# Editing a nanobody against a cupredoxin domain

The starting design is a 124-residue nanobody set against a cupredoxin domain-containing protein from Sphaerotilaceae. Every structure and outcome here is a computer prediction, with nothing measured in the lab.

Target: MRRPVSWRRAAALLTLLMAPLGACRAELPGALLVLQNGRISPAQLELPAGQRLKLRLQNKGPGPIEFENLDLRIEKVLAEGGESFVVLAPMRPGRYRFVDEFHPDTGVFDLVIR

Starting nanobody: QVQLVESGGGLVQPGGSLRLSCAASGFTLSGYHIGWFRQDPGKEREFVAALYDNNGIRAYADSVKGRFTISRDNAKNTLYLQMNNPKPEDTAVYYCARANRGGPIVLPSYMDYWGQGTQVTVSS

Modelled complex:
Amino acid sequence: MRRPVSWRRAAALLTLLMAPLGACRAELPGALLVLQNGRISPAQLELPAGQRLKLRLQNKGPGPIEFENLDLRIEKVLAEGGESFVVLAPMRPGRYRFVDEFHPDTGVFDLVIR
Amino acid sequence: QVQLVESGGGLVQPGGSLRLSCAASGFTLSGYHIGWFRQDPGKEREFVAALYDNNGIRAYADSVKGRFTISRDNAKNTLYLQMNNPKPEDTAVYYCARANRGGPIVLPSYMDYWGQGTQVTVSS
């Protein structure tokens, strides 16, 4: 019992940490941004401070996009049909603007942290 | 059975305000992403605003941000859209819709239930 218990407890702890409530991976709080026709939808998200946020990106086209906020050191380039994501650490209250550099006149997304 | 019923539409003057309601039955609003879309005749439905199922995350279309506010009353199982400073361009039929889980809340194709709609007309 000693060898299996010590090995199994260590493995169980790692397994439990790596797969805590499989739902956590599937239900990580997040928002999906659709980039299409030179626009980002939704154009604005508002949420309380102190939360992590996963922004998923889907480029519906036409053409490439570049989702960017240089102050946050975020720059994602996606071809038409491409998908990616960014994970934002909890941020201080404020307005954070992201721009699609291939469509700078229309491709704007605001993240409002309160 | 799931049902969404919009109310509160009507005629409003530019610069005024109007509050739309969406009464939900057959499910609990706080368990789903839910939102508002609008439609002009002959056009596809357009995303307006959505409320996520967690922590009060609210999403807005560019055309309405800063003017419209989405909210809900969990005790009444009712979603609201407060339309401040409406413009003639906001004239449309407004629909309440519930998102199928996992899909983009801005795309009508990812909504699994729709209300019947309520007309909002902003006079010029």

Numbering is sequential along each chain, rather than following an antibody scheme.

The binder's CDR2 and nearby framework lie along target residues 42 to 47. Binder Arg58 forms a backbone hydrogen bond and a salt bridge with target Glu46, while binder Tyr60 pairs its backbone with target Ala43 and Gln44. CDR3 rests on target Leu32, Val34, Ser41 and Pro42.

Each mutant is compared with the parent sequence, meaning the best design so far.

## 1. P104M

Q: Binder Pro104, in CDR3, packs against target Leu32. How does P104M change predicted affinity?

A: Predicted affinity falls, so the parent sequence stays. Methionine still rests on Leu32 and finds no new partner. The contacts do not explain the drop, though proline's stiffness may help this version of the loop.

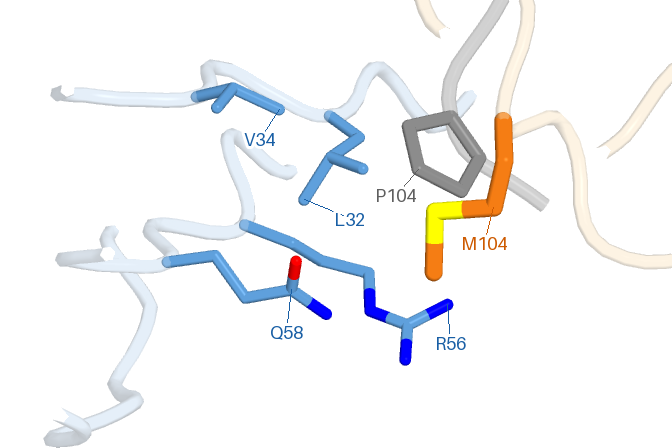
P104M near target Leu32 and Val34, with the old side chain gray, the new one orange and target residues blue. Throughout, dashed lines are the polar contacts of just the one model drawn; the text counts only contacts that most of the models share.

## 2. N55V, I57F, G102A, V106L

Q: In CDR2, Asn55 grazes target Pro48 and Gln51, and Ile57 packs against Leu45 and Leu47. In CDR3, Gly102 has no steady partner, and Val106 rests on target Val34, Ser41 and Pro42. Could N55V, I57F, G102A and V106L together weaken the interaction?

A: Yes, they are predicted to weaken it greatly, and the mutant is dropped. No reliable pose emerges. Larger side chains at 57 and 106 may crowd the interface, but no single edit can be blamed.

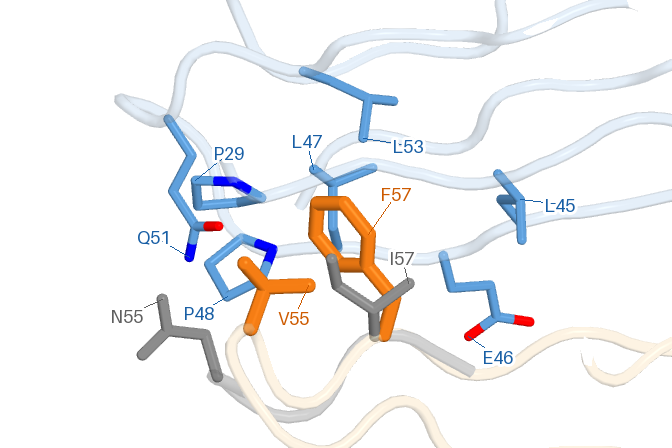
I57F and N55V overlaid on the parent's pose, near target Leu45, Leu47, Pro48 and Gln51.

## 3. G102A, L107E

Q: Binder Gly102 makes no steady contact, and Leu107, also in CDR3, only brushes target Lys60. Does a mutant with G102A and L107E gain or lose affinity?

A: It gains predicted affinity and becomes the parent sequence. Ala102 remains without a partner, while Glu107 forms a salt bridge with target Lys60. An acid plausibly suits that positive neighbor better than leucine does, though alanine could also help by stiffening the loop.

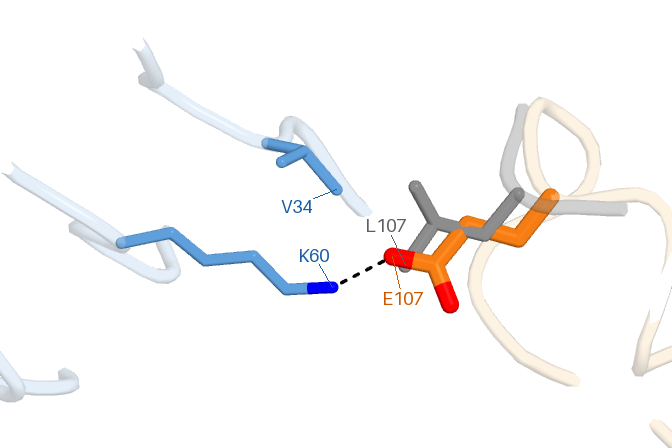
L107E beside target Val34 and Lys60.

## 4. A59S, P104Y

Q: Binder Ala59, in CDR2, sits against target Pro42, and binder Pro104 against Leu32 and Val34. Are A59S and P104Y together an upgrade?

A: No, they are a large predicted downgrade, and neither is kept. The mutant has no dependable pose. Serine brings a hydroxyl to a nonpolar contact and tyrosine adds considerable bulk; either could be responsible.

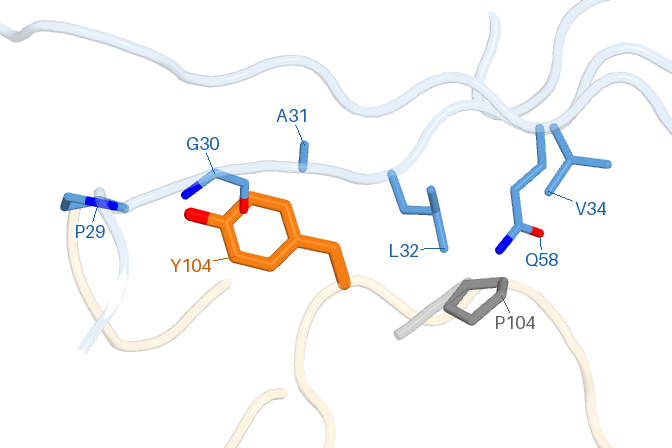
P104Y overlaid on the parent's pose, near target Ala31, Leu32 and Val34.

## 5. Y52R, N55R, I57L, R58N

Q: In CDR2, Tyr52 rests on target Ala31, Asn55 meets Pro29 and hydrogen-bonds to Gln51, Ile57 contacts Leu47, and Arg58 pairs backbones with Glu46. After Y52R, N55R, I57L and R58N, does the binder attach better?

A: No, it is predicted to attach far less well, so the parent sequence stands. The mutant cannot be placed with confidence. Long, charged arginines may fit poorly beside target Ala31 and Pro29, but the four edits cannot be judged separately.

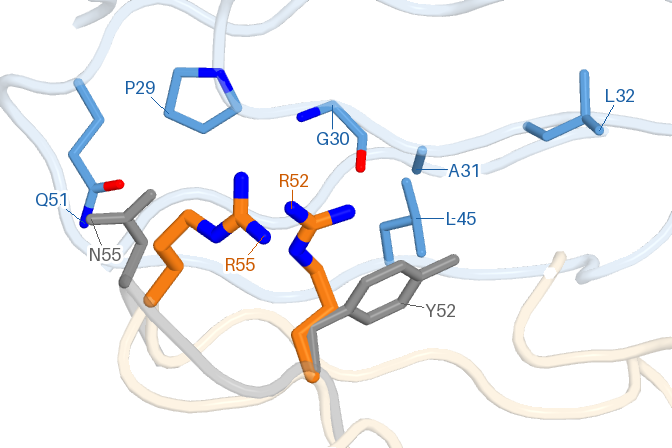
Y52R and N55R overlaid on the parent's pose, near target Pro29, Ala31 and Gln51.

## 6. A102D

Q: Binder Ala102 has no regular contact with the target. What would you anticipate from A102D?

A: An improvement in predicted binding, and the edit is carried forward. Asp102 only skims target Arg56. A negative charge near that arginine may be favorable, although so faint a contact is thin evidence.

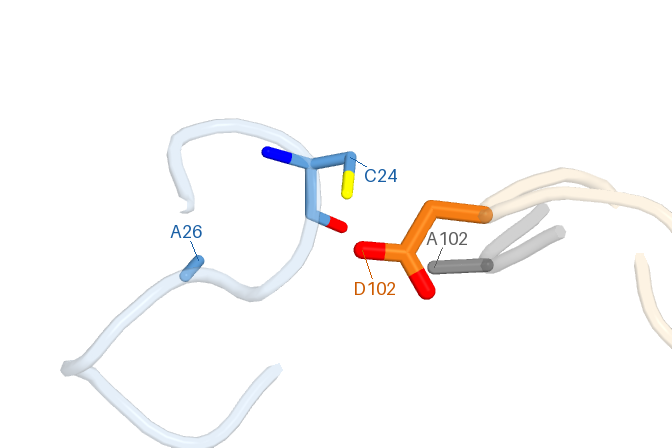
A102D with target Cys24 and Ala26.

## 7. I57G

Q: Binder Ile57 packs against target Leu45 and Leu47. What happens to predicted affinity with I57G?

A: It falls, and isoleucine stays. Gly57 hardly reaches target Glu46 and Leu47, while binder Tyr52 picks up Leu45. Removing the side chain probably sacrifices hydrophobic packing that the tyrosine cannot replace.

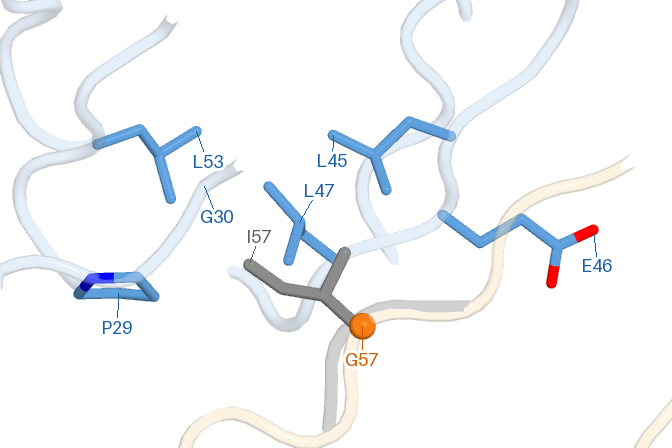
I57G near target Leu45, Glu46 and Leu47.

## 8. G31D

Q: Binder Gly31, in CDR1, has no steady target partner. Could G31D weaken the interaction?

A: Unlikely; predicted binding stays similar, and the edit is not adopted. Asp31 finds no partner either, which probably explains the indifference. Elsewhere, binder Ile57 gains contact with target Pro29, and binder Tyr60 loses its packing on Glu46.

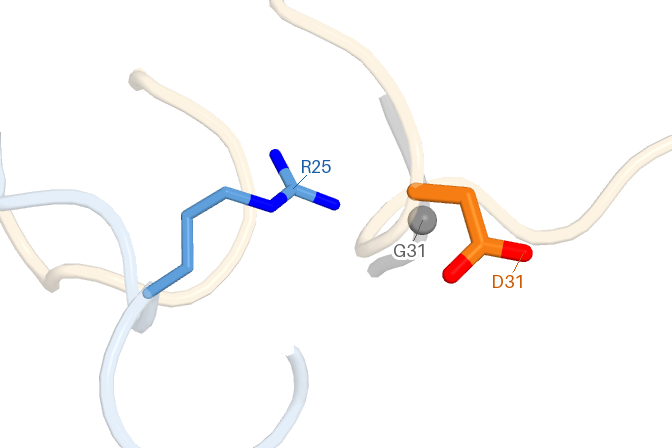
G31D with target Arg25.

## 9. N54V, G56N, G103D, P104M

Q: In CDR2, Asn54 has no steady contact and Gly56 skims target Glu46, Leu47 and Pro48. In CDR3, Gly103 brushes target Leu32 and Pro104 packs against it. With N54V, G56N, G103D and P104M, does the mutant gain or lose affinity?

A: It gains predicted affinity, and all four edits enter the parent sequence. Val54 has no partner, while Asn56 settles against target Pro48. Asp103 rests on target Gly30 and forms a salt bridge with Arg56. Met104 packs on target Ala31 and makes backbone hydrogen bonds with Gly30 and Leu32.

Binder Ile105 now meets target Leu32, and Glu107 meets Val34. Binder Tyr52, Tyr60 and Val106 give up packing on target Ala31, Glu46 and Ser41, respectively.

Unlike proline, methionine has a backbone NH to donate. Yet P104M alone lowers predicted affinity in mutant 1, so any benefit probably depends on its neighbors, perhaps on Asp103 anchoring the loop.

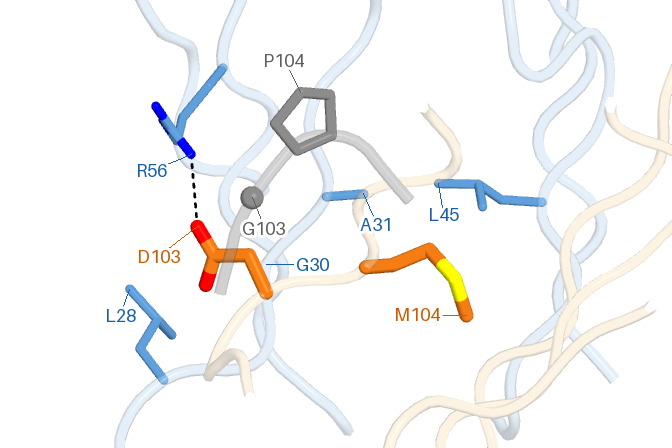
P104M and G103D, with the old binder overlaid on the new pose, near target Gly30, Ala31 and Arg56.

## 10. Y52F

Q: Binder Tyr52 now has no steady target contact. Is Y52F an upgrade?

A: No, it is predicted to be a sideways move, and tyrosine stays. Phe52 just reaches target Leu45. Binder Asn55 trades packing on target Pro29 for a hydrogen bond to Gln51, and Met104 adds packing on Gly30. The tyrosine hydroxyl appears to contribute little.

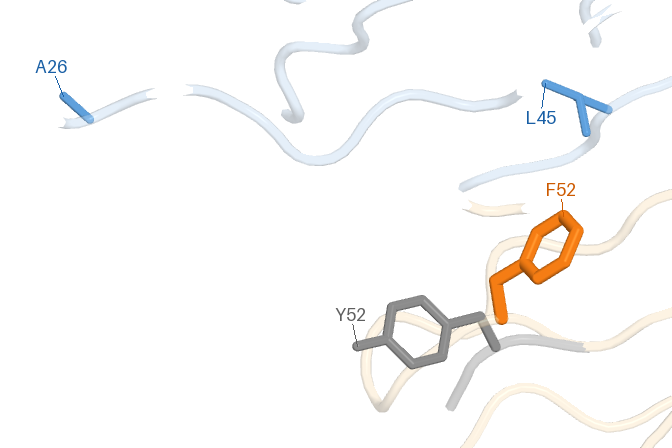
Y52F with target Ala26 and Leu45.

## 11. N56R

Q: Binder Asn56 lies against target Pro48. After N56R, does the binder attach better?

A: No, it is predicted to attach about as before, so asparagine remains. The arginine also packs on Pro48, and its charge finds no partner. This contact seems to accept quite different side chains.

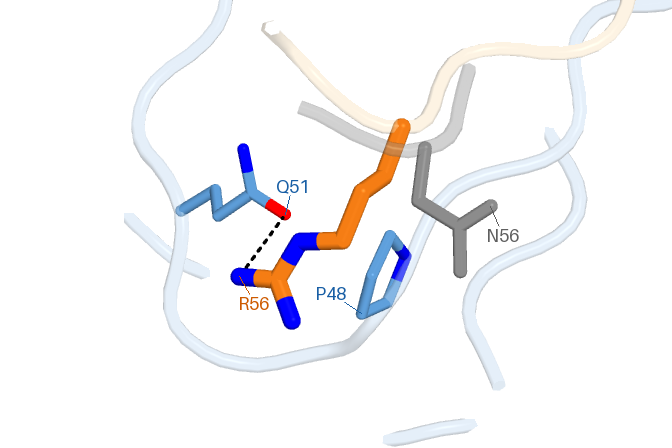
N56R beside target Pro48 and Gln51.

## 12. D103T

Q: Binder Asp103 rests on target Gly30 and forms a salt bridge with Arg56. What would you expect from D103T?

A: A decline in predicted binding, and aspartate stays. Neutral Thr103 manages only a hydrogen bond to target Arg56. Binder Met104 loses its backbone bonds to Gly30 and Leu32, packing against Leu32 instead, while Ile105 slips off that residue. The salt bridge may be what positions the loop for backbone pairing.

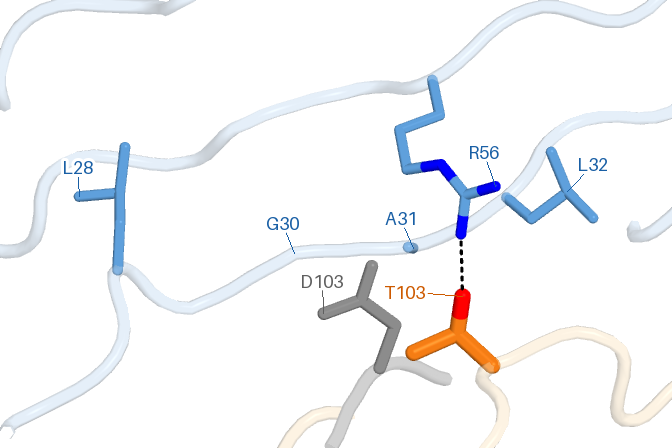
D103T near target Gly30, Leu32 and Arg56.

## 13. D103N

Q: Binder Asp103 again starts out against target Gly30 and Arg56. How does D103N change predicted affinity?

A: Predicted affinity falls sharply, and the edit is discarded. Asn103 merely grazes target Gly30 and Leu32, with no bond to Arg56. Met104 loses its backbone bonds and its packing on target Ala31, which binder Tyr52 takes up.

Asparagine has nearly aspartate's shape, so the missing charge is the likely cause. Threonine may suffer less because it keeps a link to the arginine.

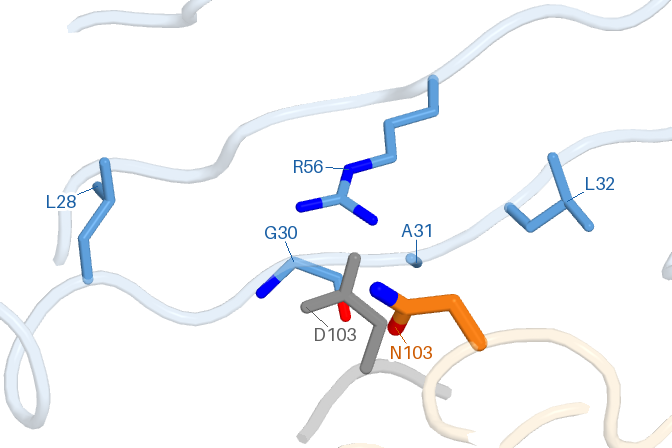
D103N near target Gly30, Leu32 and Arg56.

## 14. R101T

Q: Binder Arg101, in CDR3, has no steady partner on the target. Could R101T weaken the interaction?

A: Unlikely; it is predicted to strengthen it, and this mutant becomes the parent sequence. Thr101 has no partner either, so contacts do not explain the gain. Removing a positive charge might ease the loop's approach to target Arg56.

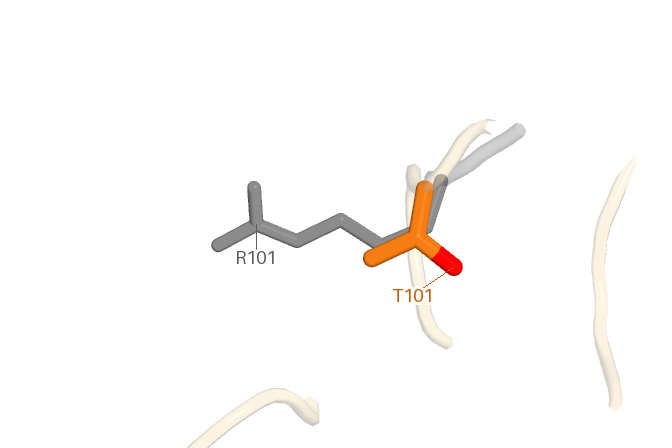
R101T, with no target residue close enough to draw.

## 15. A59P

Q: Binder Ala59 packs against target Pro42. Does the A59P mutant gain or lose affinity?

A: It loses a great deal of predicted affinity, and alanine stays. No trustworthy pose is found. Position 59 lies between binder Arg58 and Tyr60, both of which pair backbones with the target. Proline, with its constrained ring and missing NH, probably distorts that stretch.

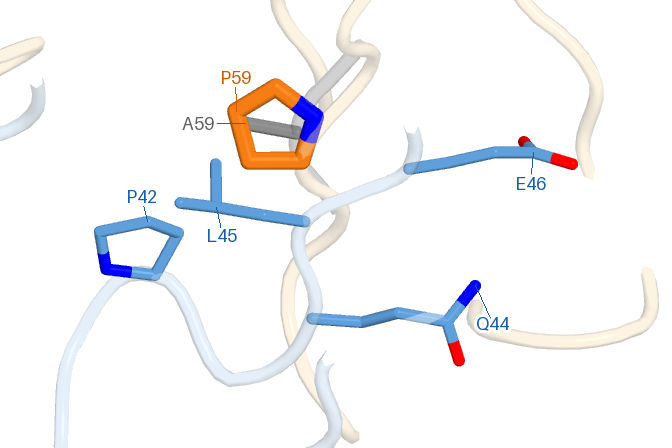
A59P overlaid on the parent's pose, near target Pro42, Gln44, Leu45 and Glu46.

## 16. R58H, E107V

Q: Binder Arg58 pairs backbones with target Glu46, while binder Glu107 packs on Val34 and forms a salt bridge with Lys60. Are R58H and E107V together an upgrade?

A: No, the prediction is a sideways move, and neither is kept. His58 preserves the backbone bond, which needs no particular side chain. Val107 only brushes target Val34 and loses the salt bridge, while binder Asp102 gains one with target Arg25. The Lys60 pairing therefore looks dispensable here, although other changes may offset its loss.

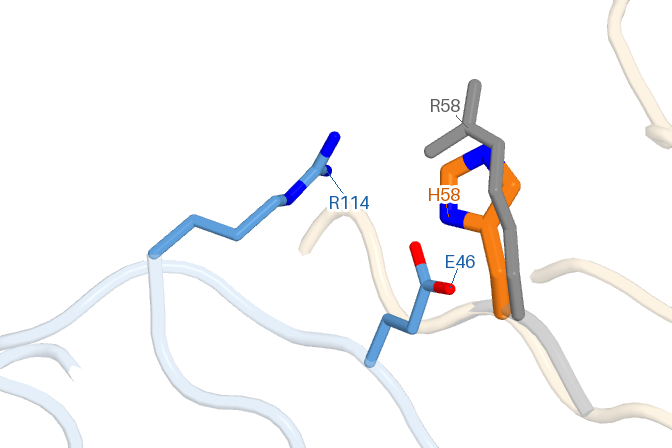
R58H with target Glu46 and Arg114.

## What this target wants

The best design is mutant 14, carrying N54V, G56N, R101T, G102D, G103D, P104M and L107E. It is predicted to bind far better than the starting design, with a confidently modelled interface.

Final sequence: QVQLVESGGGLVQPGGSLRLSCAASGFTLSGYHIGWFRQDPGKEREFVAALYDVNNIRAYADSVKGRFTISRDNAKNTLYLQMNNPKPEDTAVYYCARANTDDMIVEPSYMDYWGQGTQVTVSS

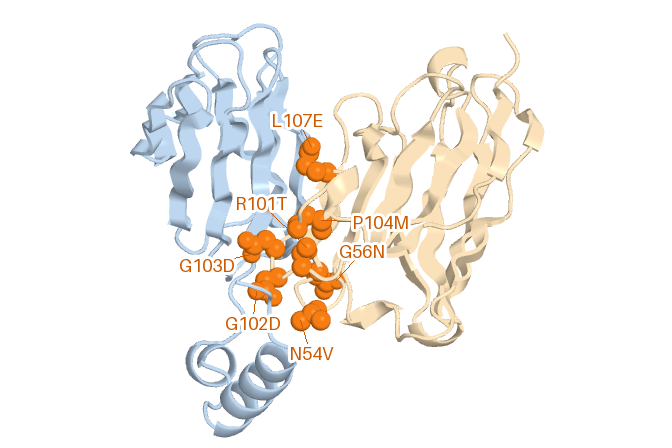
The final complex, with the target pale blue, the binder pale orange and side chains that differ from the start as orange spheres.

The predictions favor a binder that pairs backbones with the target in two places. In the first, binder positions 58 and 60 lie along target Ala43, Gln44 and Glu46. They are supported by hydrophobic Ile57 on target Leu47 and small Ala59 on Pro42. Binder Phe47 and Val106 also cover Pro42, and binder Lys65 pairs with target Asp110, though none of these three is tested alone.

In the second, binder Met104 pairs with target Gly30 and Leu32, apparently helped by a negative Asp103 facing target Arg56. More broadly, the models favor an acidic CDR3, with aspartate at 102, threonine over arginine at 101 and, less certainly, glutamate at 107. Binder positions 31, 52 and 56 tolerate the single edits tried.

The predictions argue against neutralizing Asp103, stripping the side chain from 57, placing proline at 59, or introducing Met104 without its accompanying edits.